Interviewer: How does a small protein grip a surface that combines exposed, greasy tryptophan rings with a helix full of positively charged arginines? That is the problem at this site on a DUF3263 domain-containing protein from Actinoalloteichus.

The target sequence is: MTTAWPPDDPEEQVAAVRFATSWWRYPGSLEQAARERYGVTGARFWQGINSLITERHVMAALPNECNRLLRLRDRRRVARTRRRGGYRDCG

The starting minibinder, 64 residues long, is: QSLFDKMFDIIVPYALTEEDGEDYDKAVTQAANIFQNWAQNSMGDEEKGKKALKKIRKILAKLQ

Predicted starting complex, target first:
């Protein structure tokens, strides 16, 4: 049986984020690893990573990795918000 | 910035976005597979890396 996703164990949470920034070094696809280790698809794996990179203890353990991922995510979210159009506010 | 980092930095932001549907997930998976295949089988081959990056950009540009 696979563990819950995202994992509840703090050390497993850190390990998951570390893997997310180094997955390409390992044999087999990320999707295969996500299924075998965590019982999830690649998409669900990344969704879990998204929730983990905001956890304080994960940030403390992997500050460079978490900050890189957050910066990239935030840049993408801002670009999506701008594409949805502006807003009007009589100021 | 290396071709590796360029591809990583382009793909991961899309992967971390959880709000989109099946077409979004398929595009991200396709891009990640292209990157991983290059990284595992052709890392150091700059011409193949440039081709992989071009494919990845094209795939993800549809999601803008």
């Amino acid at each position: 049986m696979t563990t819950a996703w995202p994992p509840d164990d703090p050390e497993e949470q850190v390990a998951a984020v570390r893997f997310a920034t180094s997955w390409w070094r390992y044999p087999g696809s990320l999707e295969q690893a996500a299924r075998e280790r965590y019982g999830v698809t690649g998409a669900r794996f990344w969704q879990g990573i998204n929730s983990l990179i905001t956890e304080r203890h994960v940030m403390a353990a992997l500050p460079n990795e978490c900050n890189r991922l957050l910066r990239l995510r935030d840049r993408r979210r801002v670009a999506r918000t701008r594409r949805r159009g502006g807003y009007r506010d009589c100021g | 910035q290396s071709l590796f980092d360029k591809m990583f930095d382009i793909i991961v932001p899309y992967a971390l976005t959880e709000e989109d549907g099946e077409d979004y997930d398929k595009a991200v998976t396709q891009a990640a597979n292209i990157f991983q295949n290059w990284a595992q089988n052709s890392m150091g081959d700059e011409e193949k890396g440039k081709k992989a990056l071009k494919k990845i950009r094209k795939i993800l540009a549809k999601l803008q």

Designer: It uses two helices and their connecting loop. The first helix runs along the target's arginine-rich helix, while the second meets target Trp23 and Trp24. Every structure and binding effect here is computed by a predictive model, not measured. Each step modifies the best design so far, the incumbent, and is judged against it.

Interviewer: What does Phe8Ala+Tyr14Phe do in the first helix?

Designer: Predicted affinity decreases. Binder Phe8 originally rests against target Thr21 and Arg68, and Tyr14 against target Arg76. The variant cannot be placed reliably, so its contacts are unknown. Losing the large ring at position 8 is a plausible cause, though tyrosine's hydroxyl goes too.

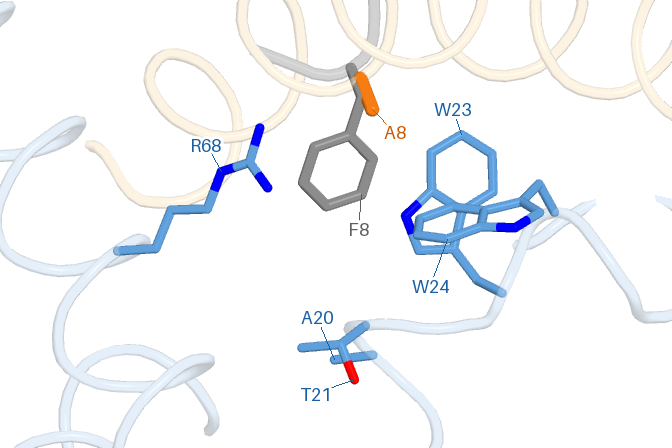
Phe8Ala near target Thr21 and Arg68, with the old side chain gray, the new one orange and target residues blue. These views use one predicted model apiece and draw its polar contacts as dashes; the discussion ignores those that don't recur across predictions.

Interviewer: And Asp20Tyr+Phe35Val?

Designer: The prediction is about level, so neither is kept. In the loop, Asp20 has no lasting partner, and tyrosine only grazes target Gln47. In the second helix, valine retains Phe35's contact with target Trp23 but loses Trp24. New packing by binder Val12, Thr29 and Ala32 may compensate.

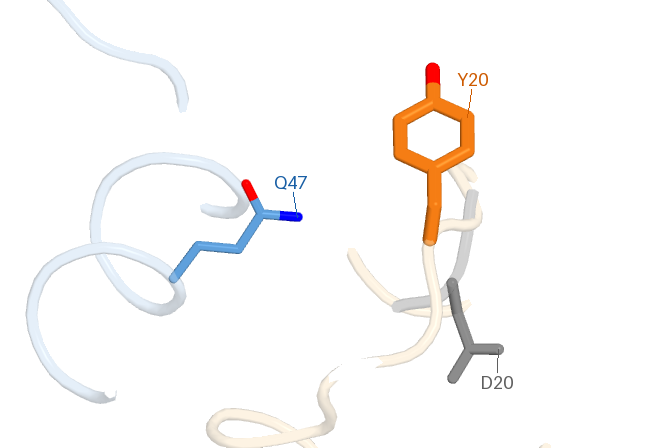
Asp20Tyr near target Gln47, with the old binder overlaid on the new pose.

Interviewer: How does Asp9Ile+Met43Tyr fare?

Designer: It comes out behind in the prediction. Binder Asp9 forms a salt bridge with target Arg68 and touches Leu72, while binder Met43 lies against target Trp24. Isoleucine cannot pair with a charge, but with no dependable model of this complex, the blame stays unassigned.

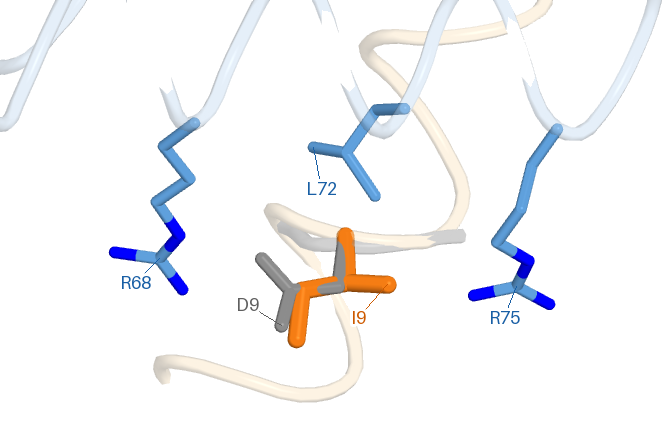
Asp9Ile beside target Arg68, Leu72 and Arg75.

Interviewer: What about Ala15Asp+Glu18Pro, where the first helix meets the loop?

Designer: Predicted affinity hardly moves, and the incumbent stays. Aspartate keeps alanine's contact with target Trp46 and adds a hydrogen bond. Proline gives up glutamate's hydrogen bond to target Asn50 and salt bridge to Arg77, while binder Thr17 gains contacts along the arginine-rich helix. Gains and losses may cancel.

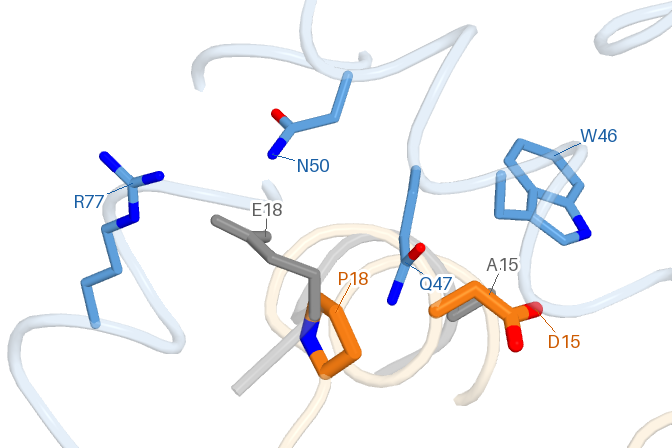
Ala15Asp+Glu18Pro with target Trp46, Gln47, Asn50 and Arg77.

Interviewer: And Phe4Trp+Asp20Glu?

Designer: It roughly ties by the score and is set aside. Either ring at binder position 4 leans on target Trp24, and the longer acid at 20 merely brushes target Gln47. Both substitutions preserve the original chemistry, which may be why little changes.

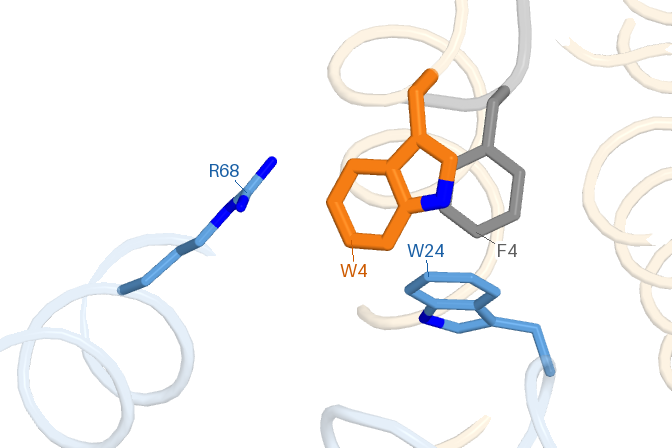
Phe4Trp near target Trp24 and Arg68.

Interviewer: What happens with Glu18Ile+Tyr24Glu?

Designer: Predicted affinity increases, and this becomes the incumbent. Binder position 18 exchanges its polar links to target Asn50 and Arg77 for packing against Ala43 and a backbone hydrogen bond to Gln47. In the second helix, position 24 trades a hydrogen bond to target Arg76 for a salt bridge with Arg80, which binder Thr17's backbone now also engages. A nonpolar group beside alanine and an acid beside arginine both make sense, but their contributions cannot be separated.

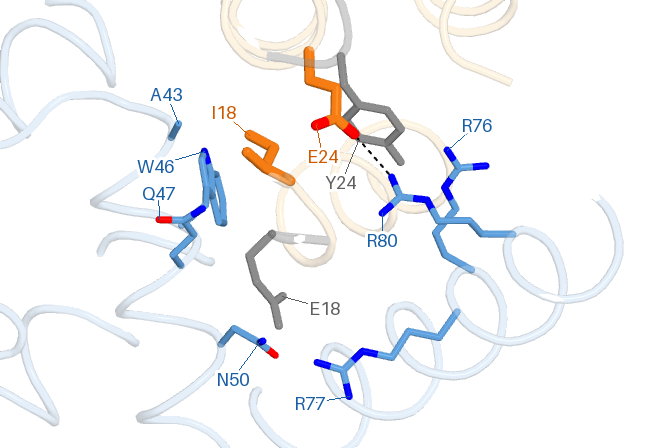
Glu18Ile+Tyr24Glu among target Ala43, Gln47, Asn50, Arg76, Arg77 and Arg80.

Interviewer: On that background, what does Phe8Gln+Tyr14Phe do?

Designer: It is predicted to bind more weakly. In the incumbent, Phe8 nestles among target Thr21, Trp23, Arg68, Leu69 and Leu72. Glutamine offers only a hydrogen bond to the Thr21 backbone, and binder Asp5 loses its salt bridge to target Arg68. Phe14 still touches target Arg76, so I suspect position 8.

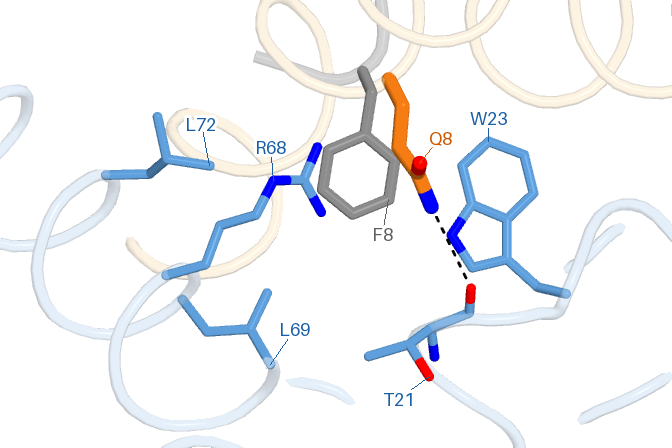
Phe8Gln with target Thr21, Trp23, Arg68, Leu69 and Leu72.

Interviewer: How about Thr17Trp+Glu19Trp?

Designer: Predicted affinity decreases sharply. Binder Trp17 spreads across the target's arginines but lacks threonine's backbone hydrogen bond to Arg80. In the loop, Glu19's salt bridges to target Arg80 and Arg84 give way to a ring touching Ala43. Binder Phe8 and Val12 also lose target Trp23, suggesting that the added bulk disturbs the fit farther away.

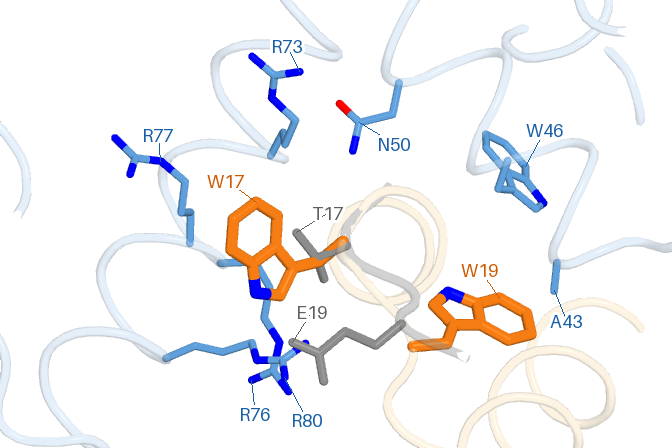
Thr17Trp+Glu19Trp near target Ala43, Arg73, Arg76, Arg77 and Arg80.

Interviewer: And Gln36Asn+Gln40His, in the second helix?

Designer: That pair is inferior by the score. Asparagine preserves Gln36's hydrogen bonds to the backbone of target Tyr26 and Gly28. Histidine sits against target Pro27, abandoning Gln40's bonds to the backbone of target Trp24 and Tyr26. Glutamine's flexible amide probably suits that exposed backbone better than a ring does.

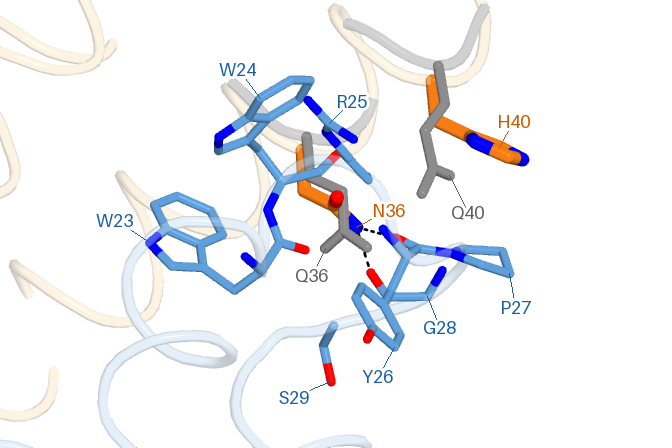
Gln36Asn+Gln40His along target Trp24, Tyr26, Pro27 and Gly28.

Interviewer: What comes of Thr17Trp+Asp25Tyr?

Designer: It is predicted to destabilize the complex. Binder position 17 now bonds to target Arg73's backbone and lets go of Arg80. Position 25 swaps a hydrogen bond to target Ala43's backbone for one to Glu31, and adds packing. Binder Glu19 loses its bridge to target Arg84. Trp17 is common to two setbacks, although it is never tested alone.

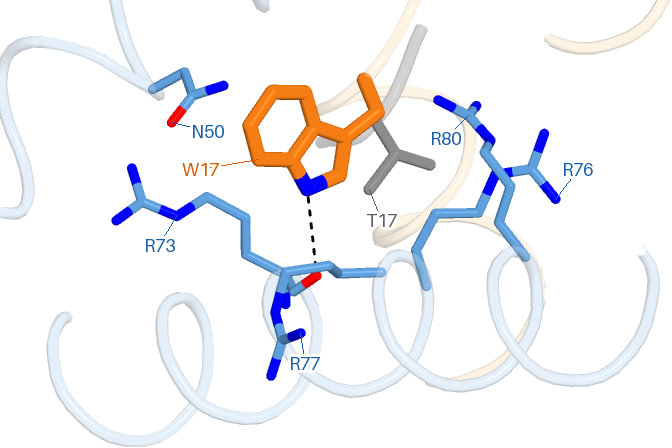
Thr17Trp beside target Arg73, Arg76 and Arg80.

Interviewer: Where does Val12Thr+Gln36Val land?

Designer: Behind the incumbent in the prediction. Threonine keeps Val12's contact with target Leu72 but loses Trp23. Valine at 36 still touches target Trp23, but loses Trp24 and has no amide to bond with the Tyr26 and Gly28 backbone. Either change in polarity could be responsible.

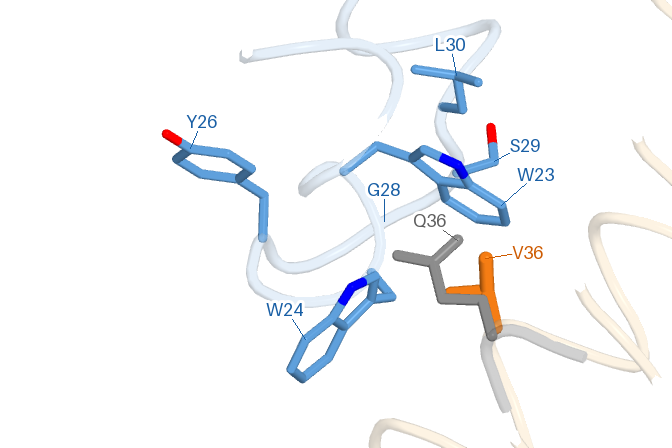
Gln36Val near target Trp23, Trp24, Tyr26 and Gly28.

Interviewer: What about Phe8Glu+Phe35Val?

Designer: Predicted affinity decreases. Binder Glu8 forms a salt bridge with target Arg68 and touches Trp24, but surrenders the ring's broad nonpolar contacts. Val35 again reaches only target Trp23. Since Phe35Val appeared earlier in a neutral pair, the likelier problem is that a charge pair cannot replace Phe8's packing.

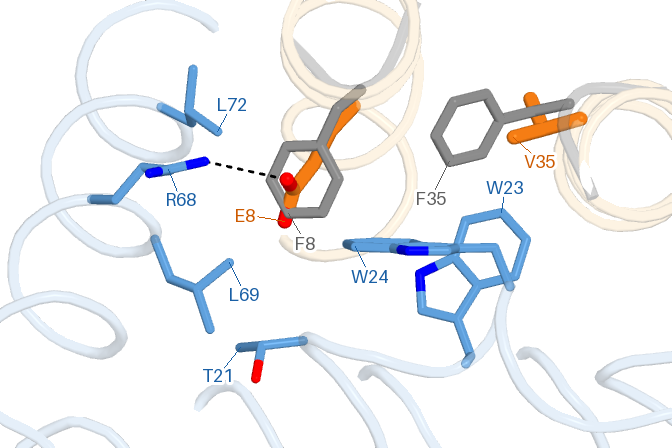
Phe8Glu+Phe35Val with target Trp23, Trp24, Arg68 and Leu72.

Interviewer: And Phe8Asn+Met43Leu?

Designer: This variant is predicted to bind more weakly. Small, polar asparagine only skims target Trp23, Trp24 and Arg68. Binder Met43 has just a marginal contact with target Trp24, and leucine has nothing steady, so the larger structural loss is again at position 8.

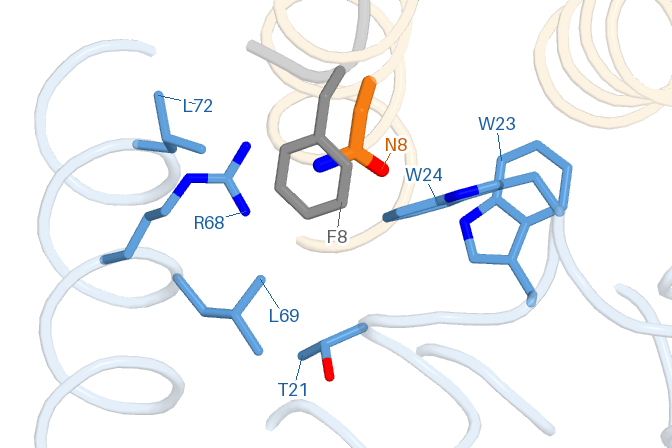
Phe8Asn among target Thr21, Trp23, Trp24 and Arg68.

Interviewer: What does Pro13Gly+Thr29Gln do?

Designer: It comes out far ahead in the prediction and becomes the incumbent. Glycine largely gives up proline's contacts with target Leu72 and Arg76. Glutamine keeps threonine's packing against target Glu31 and adds a hydrogen bond to its backbone. Binder Leu16 regains contact with target Trp46 and a backbone hydrogen bond to Asn50. Removing proline may let the first helix settle, and glutamine's reach may secure the second, but this step isolates neither effect.

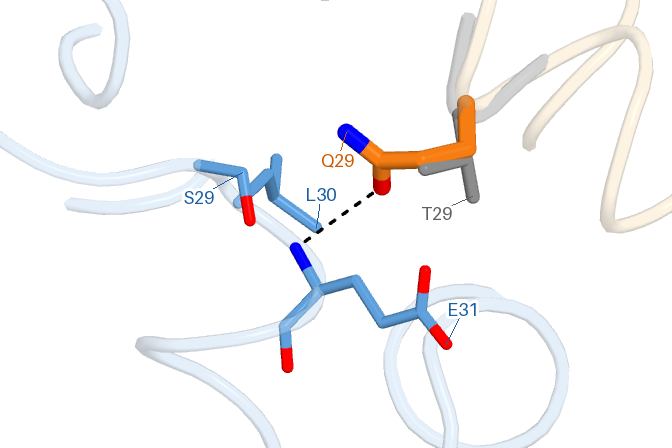
Thr29Gln beside target Ser29, Leu30 and Glu31.

Interviewer: From there, how does Glu19Thr+Ala32Gln fare?

Designer: Predicted affinity is essentially unchanged, so the incumbent stands. Threonine forfeits the salt bridges to target Arg80 and Arg84, binder Glu24 loses its bridge too, and Gln29 loses its hydrogen bond. Gln32 keeps alanine's contact with target Trp23 and adds Leu30. The contacts don't readily explain why those losses cost so little.

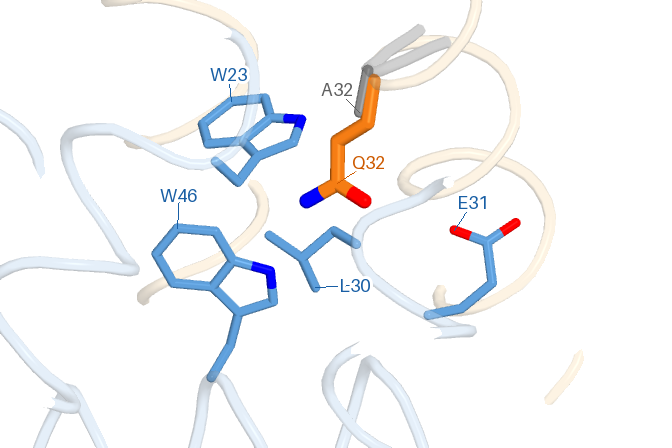
Ala32Gln near target Trp23, Leu30, Glu31 and Trp46.

Interviewer: And Ala15Gly+Gln40Glu?

Designer: By the score, it is inferior. Glycine lacks the methyl group that rests on target Trp46, and it tends to loosen helices. Glutamate scarcely reaches target Trp24 and Tyr26, where Gln40 bonds to the backbone, perhaps because a carboxylate cannot donate hydrogen bonds as an amide can.

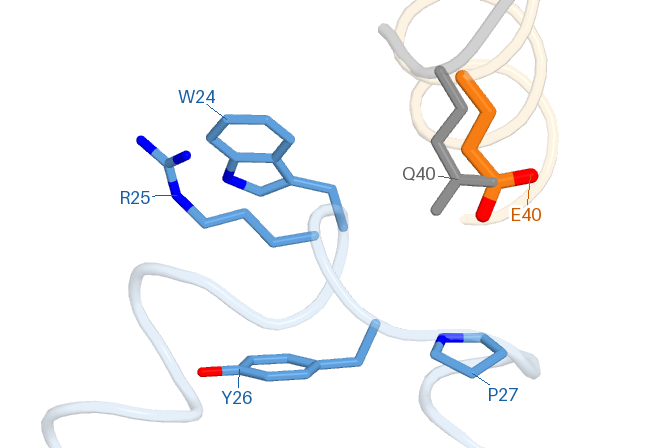
Gln40Glu alongside target Trp24, Arg25, Tyr26 and Pro27.

Interviewer: What follows from Phe4Ala+Ala32Gln?

Designer: The pair is predicted to destabilize the complex severely. Binder position 4 loses target Trp24, position 32 loses target Trp23, and the whole binder shifts, costing Phe8 and Leu16 some contacts. Gln32 was tolerated with a different partner, so I infer that Phe4's ring helps hold the binder in place.

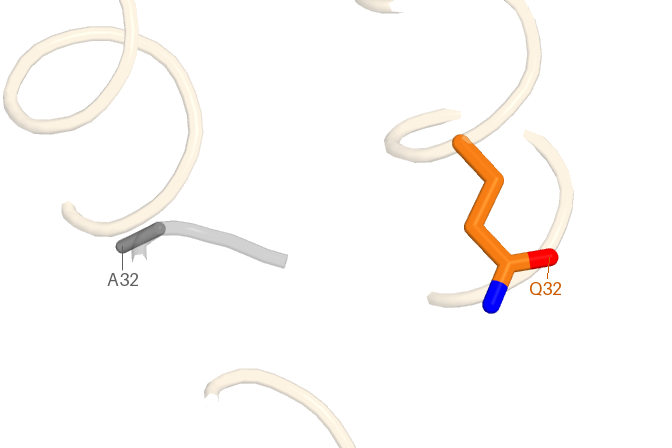
Ala32Gln with the old binder overlaid on the new pose and no target residue near enough to draw.

Interviewer: How about Ile18Leu+Asp23Glu?

Designer: The prediction is about even, and neither is adopted. Leucine touches target Ala43 as isoleucine does, and neither acid at binder position 23 has a steady partner. Binder Glu24 loses its bridge to target Arg80, again without evident cost.

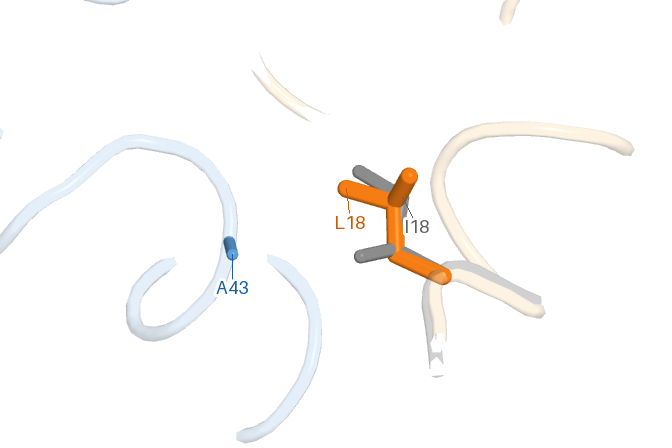
Ile18Leu next to target Ala43.

Interviewer: Which design is best overall?

Designer: The one carrying Glu18Ile+Tyr24Glu and Pro13Gly+Thr29Gln. It is predicted to bind far more tightly than the start, with a confidently modelled interface.

Its sequence is: QSLFDKMFDIIVGYALTIEDGEDEDKAVQQAANIFQNWAQNSMGDEEKGKKALKKIRKILAKLQ

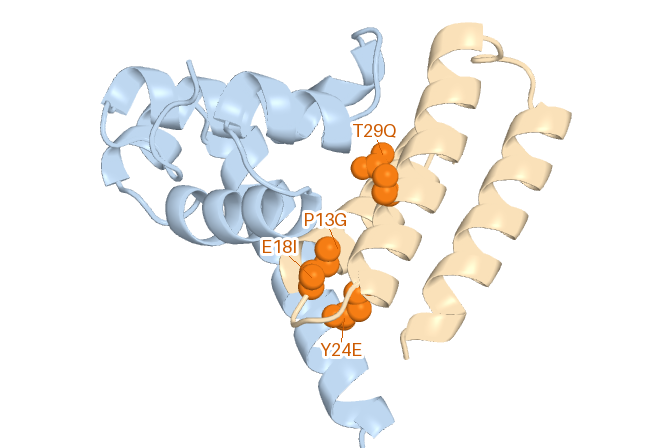
The final complex, with the target pale blue, the binder pale orange and the substituted positions 13, 18, 24 and 29 as orange spheres.

Interviewer: So what does this target want from a binder?

Designer: The predictions favor a nonpolar face on the first helix: an aromatic ring at position 4 for target Trp24, phenylalanine at 8 between the target's tryptophans and arginine-rich helix, and Val12, Ala15 and Leu16 around target Trp46. On the second helix, they favor glutamines at 29, 36 and 40, whose amides reach the target's backbone between Trp24 and Glu31. They also favor glycine over proline at 13, and isoleucine or leucine at 18 beside target Ala43. Binder acids at 5 and 9 pair with target Arg68, while the salt bridges from 19 and 24 appear more dispensable.

They disfavor small or polar residues at binder position 8, alanine at 4, tryptophans at 17 and 19, and losing the amides at 36 and 40. Because the substitutions all come in pairs, each preference is an inference, with the most consistent support for keeping Phe8.